# Fitting a nanobody to a mannitol phosphotransferase IIA protein

The target is the mannitol-specific phosphotransferase enzyme IIA component from Micrococcales: MSAENTAADSTAADTSSEILQPTNVIARGTATSRDEAIREAGQLLVASGAVRADYIDSMFEREASVSTYMGNYLAIPHGTNKAKESILRSSLSIVRYPEPIDWNGKPVRFAVGIAGLNNEHLQILSKIAVVFSDEDEVQRLLDAGSSEEMFTLLEEVNEP

The starting binder is a 118-residue nanobody: QVQLQESGGGLVQPGGSLRLSCAASGSISIVLEEGWYRQVPGKERELVATIYLAGGTDFADSARGRFTISRGNAKNTVYLQMNNLKPEDTAVYYCWSLQFNYYLEETWGQGTQVTVSS

Here is the predicted structure of the unmutated complex.
């Protein structure tokens, strides 16, 4: 007979860790420039508690060294290696723009902010790459009518 | 550490073709961007062609329309197909890879000579 039906104290060993939270998916971003888009994506990471505010400065520094444009309307703004101490947990933000942002002459409709702790960033980037290298999936993301629909299309990012 | 090894360079007559290969070995990482640069002695390296993580390509004006870039099936190889080669394409060609592991890491190959002469 089970004697314990009380809510268990879950530990860090839980298999479920949300890298992308629904509140970090924005279907209609407000930025109209590259730097505004980087700040918008970074501020979601700050607001969700994944990074300290100075991480955003490092995101600008990283973009200035080598652009984070990745093709198929995608940019992946993230911080420099020096900023890893400002990362508190692995997290993503994704902001879709109604009009392409001029990203050093390239069209960006999705700014995906990334904070990766240890090796978790590799799994995250791998899943983002699968989605955005598929033109049909990118079109579905472009056509999504809401942030909830976008989140559903990206839900497998959160699988282990 | 990732290591890049070029092959396929050599001597070719004007109007000819060469296919360069770049094989990557070493660590497990995500390749954000990869491609080819070239260098004429006494000048800085210049972009020839790249392919991005999410697809799409970019070419120097001098290469556009004559060169193509592609990935091999195994994802550890990138190819540069060079057609209608001209003497001004003579250079050392370097494979280049921008990778995201725990941090951003840039890797260069040792280079392969391409010589276009009559």

The site on the target includes a loop running through V66, Y69, M70 and H78, and a helical stretch bearing H121, L122, L125 and F132. The target's basic R62, K84 and K106 also line it. At the start, the nanobody's CDR1 and CDR2 meet the region around M70, while CDR3 reaches toward H121 and R62. Residues are numbered sequentially along each chain, without an antibody numbering scheme.

All structures and effects here come from computer prediction, and none is measured. Each trial mutates the working design, the best binder so far, and is compared with it.

## CDR2 and its neighbors around the target's M70

Q: What is the expected effect of G55K on binding?

A: It is expected to enhance binding. G55, in CDR2, only grazes the target's M70, G71 and N72, whereas lysine reaches S133 on a helix. The long side chain probably adds contact where glycine has none to offer. G55K enters the working design.

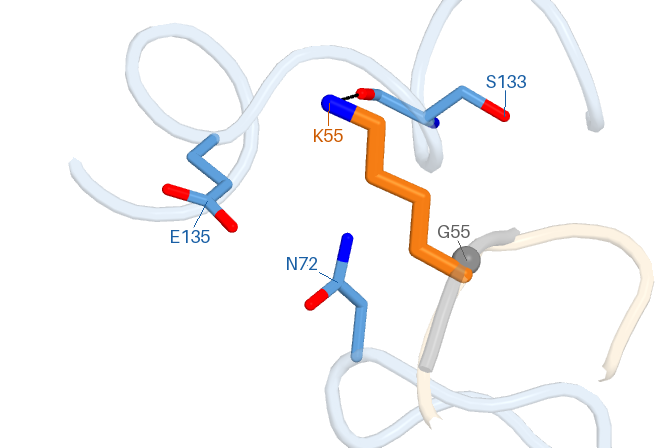
G55K is shown near target N72, S133 and E135, with the old side chain gray, the new one orange and target residues blue. Here and below, any dashes link polar atoms that lie close in one sampled model; the text goes by what most predictions agree on, which may be fewer bonds.

Q: Does L32D+Y52F raise predicted binding?

A: It doesn't; it lowers it sharply, and no reliable bound structure emerges. In the working design, L32 of CDR1 lies against the target's M70 and L125, and Y52 of CDR2 against Y69, M70 and G71. A charge on that greasy surface could be costly, as could losing the tyrosine hydroxyl, but the trial cannot separate the two.

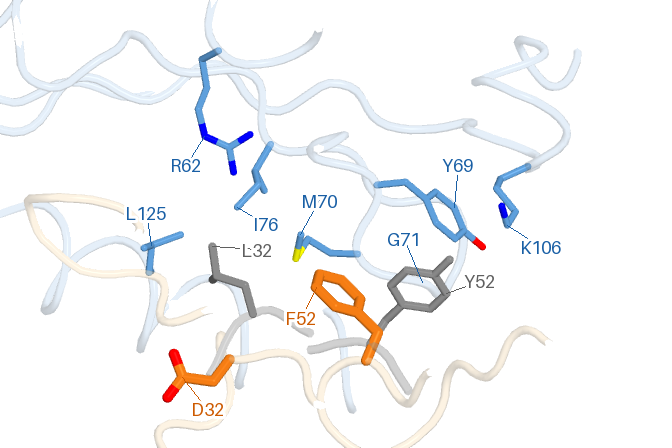
L32D+Y52F is overlaid on the earlier pose, near target Y69, M70, G71 and L125.

Q: Does A54L+Y103E improve the modelled fit with the target?

A: Yes, predicted binding improves. In CDR2, L54 keeps alanine's backbone hydrogen bond to the target's M70 and extends its contacts to L74 and S133, seemingly filling a largely nonpolar niche beside F132. In CDR3, E103 stays against the target's N81, adding a hydrogen bond to its backbone and a salt bridge to R62. The binder's K55 also pairs with target E135. Either mutation could supply the gain, and both are kept.

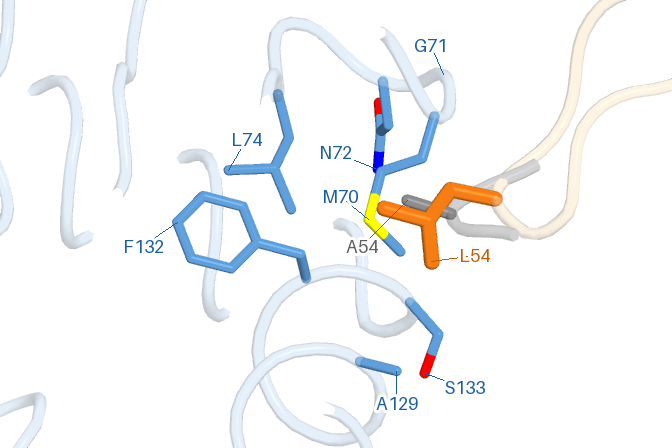
A54L is shown among target M70, N72, L74, F132 and S133.

Q: Is the L53W variant predicted to be a stronger binder?

A: No, it comes out weaker. L53, in CDR2, touches the target's M70, and tryptophan also reaches L125 and A129. These added contacts don't explain the loss, though the double ring may be too bulky to sit comfortably.

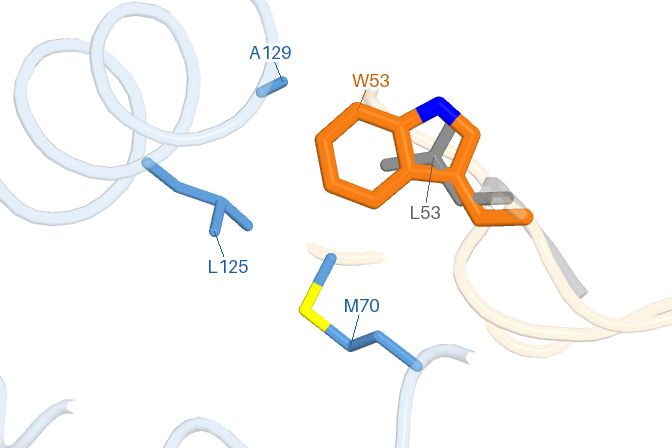
L53W is shown beside target M70, L125 and A129.

Q: Is the L54N variant expected to bind less or more avidly than the working design?

A: Far less avidly, with no trustworthy placement on the target. Asparagine is close to leucine in size, so polarity is the likely problem. Its amide would probably give up water without finding good partners among the target's M70, L74 and F132.

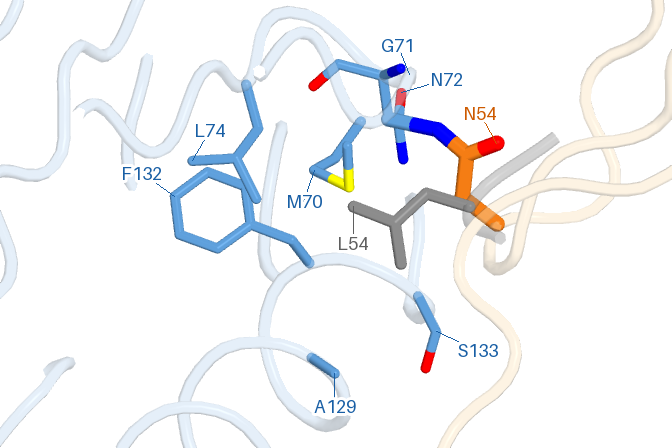
L54N is shown with target M70, L74 and F132.

Q: How would Y52W+D58F change the interaction?

A: It would weaken it greatly, according to the prediction, which yields no dependable complex. Both CDR2 residues meet the target's K106 in the working design, D58 through a salt bridge. Phenylalanine cannot make that bridge, and tryptophan may crowd the target's Y69 and M70. Either could be responsible.

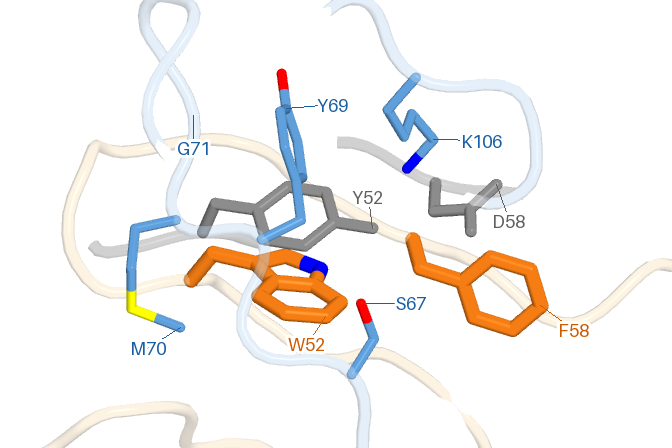
Y52W+D58F is shown near target Y69, M70, G71 and K106.

## The rim at V66 and the contacts at L125 and K106

Q: What effect is E106Q expected to have?

A: Essentially none. The binder's E106, in CDR3, just brushes the target's V66, and glutamine does the same. The negative charge appears dispensable here, and the working design keeps its glutamate.

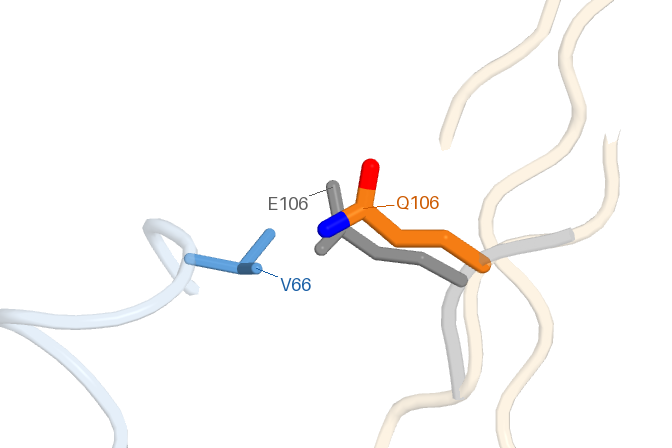
E106Q is shown beside target V66.

Q: Does I30L+Y52L raise computed binding?

A: It doesn't; binding drops steeply. In CDR1, L30 still meets the target's L122 and L125 but loses isoleucine's contact with S126. L52 keeps the target's Y69 and M70 while losing G71 and K106. The salt bridges from binder K55 to E135 and from binder D58 to K106 also vanish. The shorter side chain at 52 may unsettle CDR2, although I30L could share the blame.

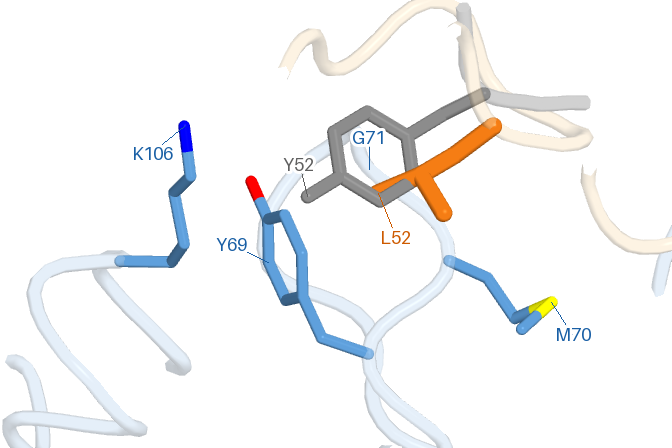
Y52L is shown with target Y69, M70, G71 and K106.

Q: Does E106I improve complementarity in the model?

A: No, predicted binding worsens greatly. Isoleucine skims the target's V66 just as glutamate does, so the local contact offers no explanation. Elsewhere, binder Y52 leaves target K106, and binder K55 and E103 lose their salt bridges. Since glutamine is tolerated, a branched, nonpolar residue may disturb how CDR3 sits and shift the whole binder.

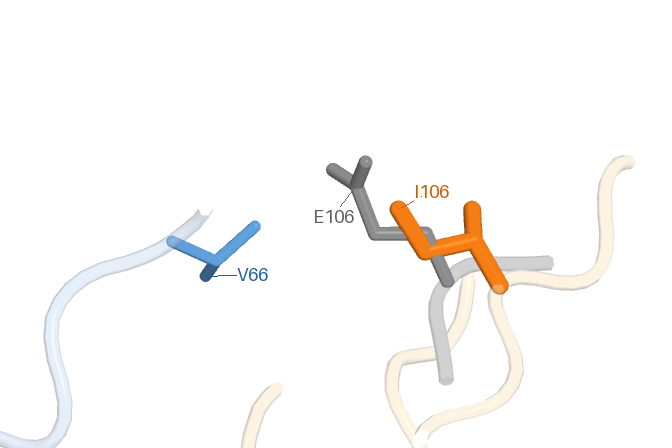
E106I is shown next to target V66.

Q: Is the D58S+F100N variant a stronger binder in the prediction?

A: No, it is much weaker, and its position on the target is unresolved. Serine cannot form D58's salt bridge with target K106. Asparagine replaces a CDR3 ring that rests on the target's H78, H121 and L125. Both losses are plausible causes, and neither is isolated here.

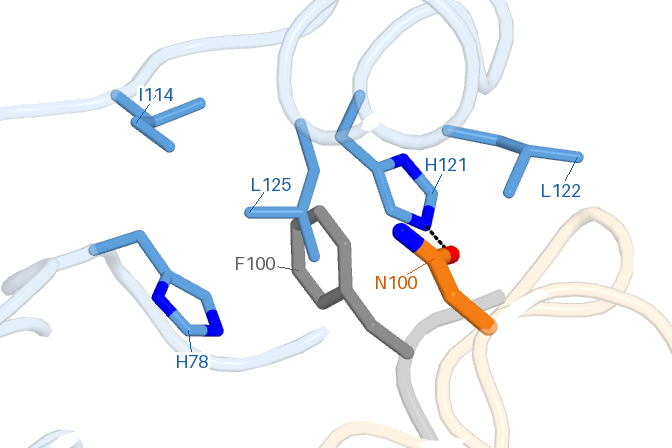
F100N is shown near target H78, H121, L122 and L125.

## CDR3 around the target's R62 and H78

Q: Is the L104E variant predicted to bind less or more avidly?

A: More avidly. L104 lies against the target's R62 and H78. Glutamate keeps the contact with R62, adds a salt bridge to it and forms a hydrogen bond with H78, so an acid seems better matched to this polar corner. The gain comes even though binder K55 and E103 lose their salt bridges and E103 its hydrogen bond to target N81. L104E joins the working design.

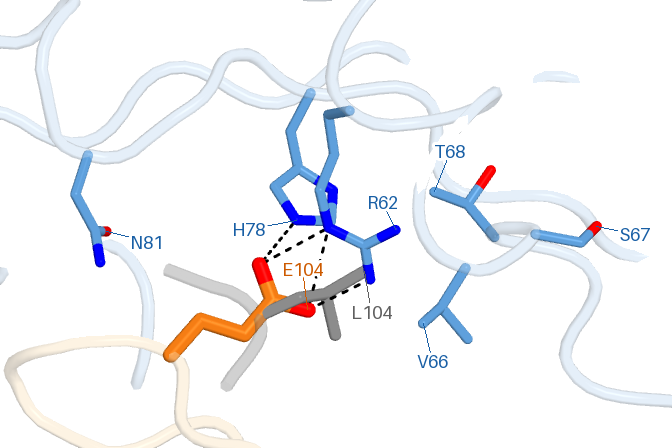
L104E is shown with target R62, H78 and N81.

Q: How would F100T+N101F change the interaction?

A: It would weaken it, by prediction. F100 covers the target's H78, H121, L122 and L125, while threonine makes no lasting contact. N101 has a backbone hydrogen bond to target H121. F101 instead lies against H78, I114, H121 and L125, with backbone hydrogen bonds to R62 and H78. Moving the ring one position along recovers much of the same surface, but apparently fits it less well.

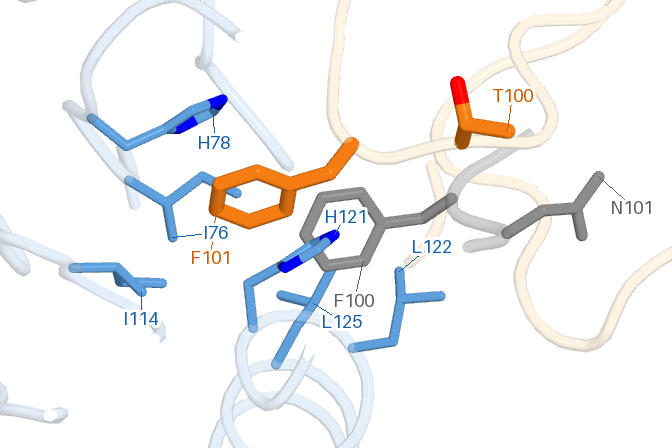
F100T+N101F is shown near target H78, I114, H121 and L125, with the old binder overlaid on the new pose.

## The M70 loop and the helices beside it

Q: What is the expected effect of L53F?

A: Binding is expected to stay about the same. Phenylalanine keeps the target's M70 and adds A129. Binder K55 regains its salt bridge to E135, while binder I30 loses target L122. Position 53 seems to have room for a single ring, though not comfortably for tryptophan. Leucine stays.

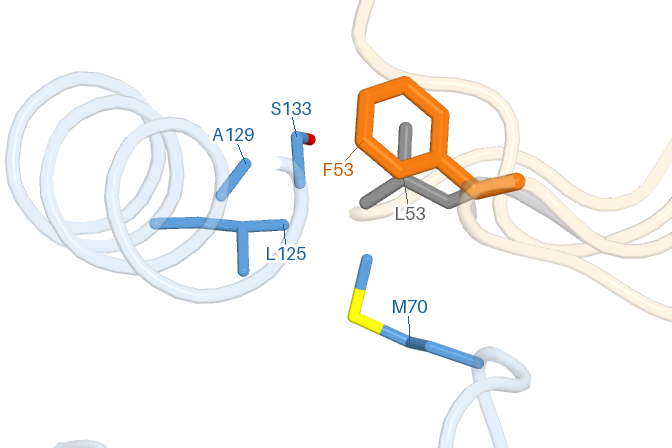
L53F is shown beside target M70, L125 and A129.

Q: Does I30G+Y52E raise predicted binding?

A: It doesn't; it lowers it severely. Glycine strips away the side chain that lies on the target's L122, L125 and S126. E52 still touches the target's Y69 and M70 but loses K106, despite their opposite charges, and binder D58's bridge to that lysine goes too. Lost nonpolar surface at either position could account for the drop.

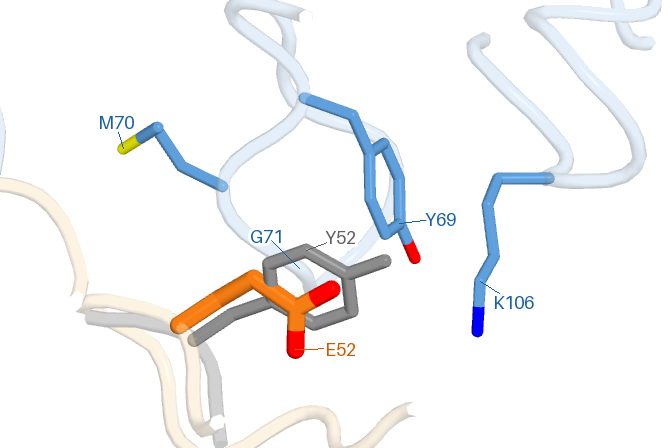
Y52E is shown with target Y69, M70 and K106.

Q: Does L54V improve the modelled complementarity?

A: No, predicted binding is roughly unchanged. Valine keeps the backbone hydrogen bond to the target's M70 and the contact with F132, but no longer reaches L74 or S133. Binder L53 picks up target L125 and A129, perhaps compensating. Set beside asparagine, this suggests that nonpolar character matters more than exact length. L54 remains.

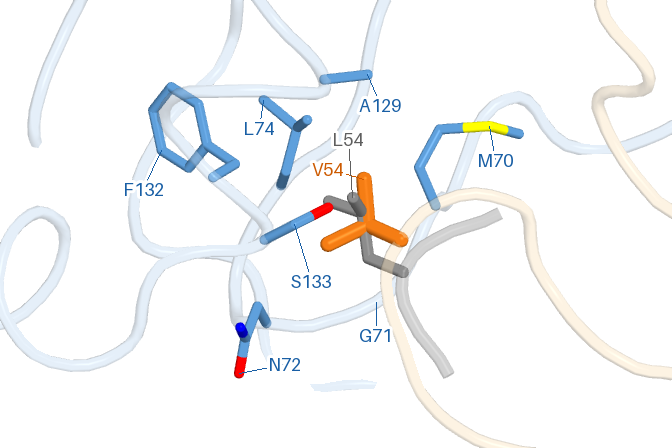
L54V is shown among target M70, L74, F132 and S133.

Q: Is the F100D variant computed to be a stronger binder?

A: No, it's weaker. Aspartate forms a hydrogen bond with the target's H121 and still touches L125, but gives up H78 and L122. The new bond probably cannot repay the loss of a broad ring on a partly nonpolar surface.

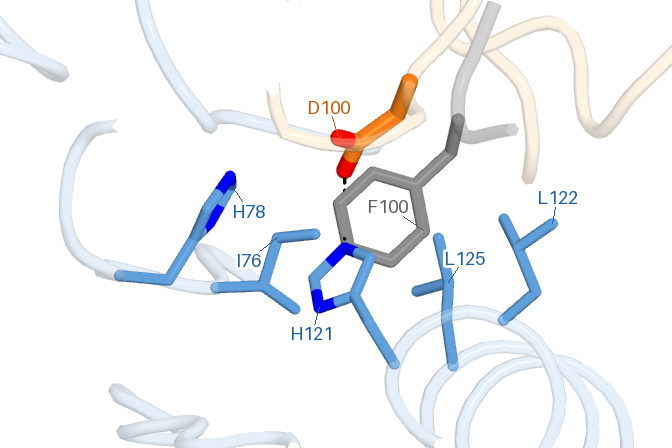
F100D is shown near target H78, H121, L122 and L125.

Q: Is the G56D+Y102E variant expected to bind less or more avidly?

A: More avidly. G56, in CDR2, has no consistent contact, whereas aspartate rests against the target's Y69 and forms a hydrogen bond with it. In CDR3, E102 trades tyrosine's contact with target N119 for a backbone hydrogen bond to K84. Binder E104 also gains a backbone hydrogen bond to N81. Extra acid may suit this basic edge, but the credit cannot be divided, and both mutations are kept.

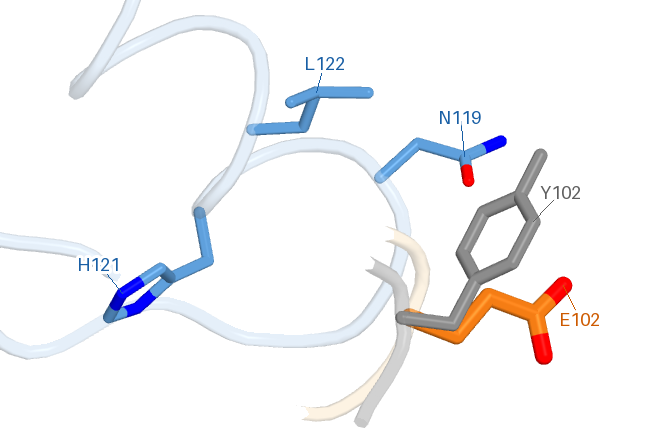
Y102E is shown near target N119, H121 and L122.

## The whole interface

The best design overall carries A54L+G55K+G56D+Y102E+Y103E+L104E: QVQLQESGGGLVQPGGSLRLSCAASGSISIVLEEGWYRQVPGKERELVATIYLLKDTDFADSARGRFTISRGNAKNTVYLQMNNLKPEDTAVYYCWSLQFNEEEEETWGQGTQVTVSS

It is predicted to bind far better than the starting nanobody, and its interface is modelled with confidence.

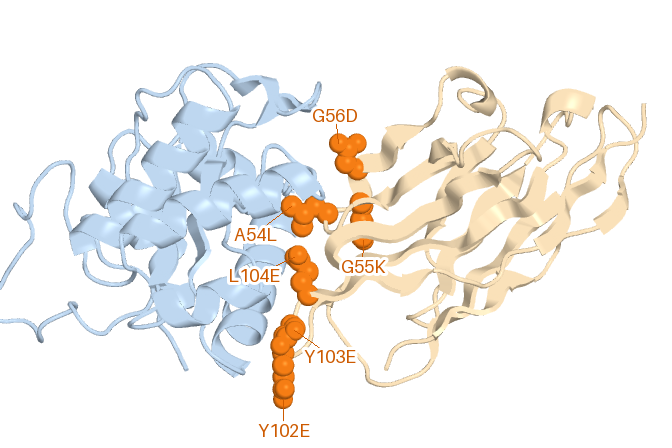
The final complex is shown with the target pale blue, the binder pale orange and the changed side chains as orange spheres.

The predictions favor a nonpolar center. Binder I30, L32, L53 and F100 cover the target's M70, L122 and L125, with F100 preferred to aspartate and position 53 accepting leucine or phenylalanine. Position 54 suits leucine or valine against target F132, with its backbone bonded to M70. Y52 is worth keeping, although it is only ever changed alongside another residue.

Around that center, the predictions favor polar and especially acidic side chains. The clearest case is binder E104, facing the target's R62 and H78. Binder E102 and E103 meet target K84, D56 meets Y69 and D58 lies by K106, though none is tested alone. Lysine is favored over glycine at 55, even though its contacts do not persist in the final model.

The changes to avoid, on these predictions, are small polar replacements in the center, tryptophan at 53 and isoleucine at the binder's position 106, where glutamate and glutamine both serve.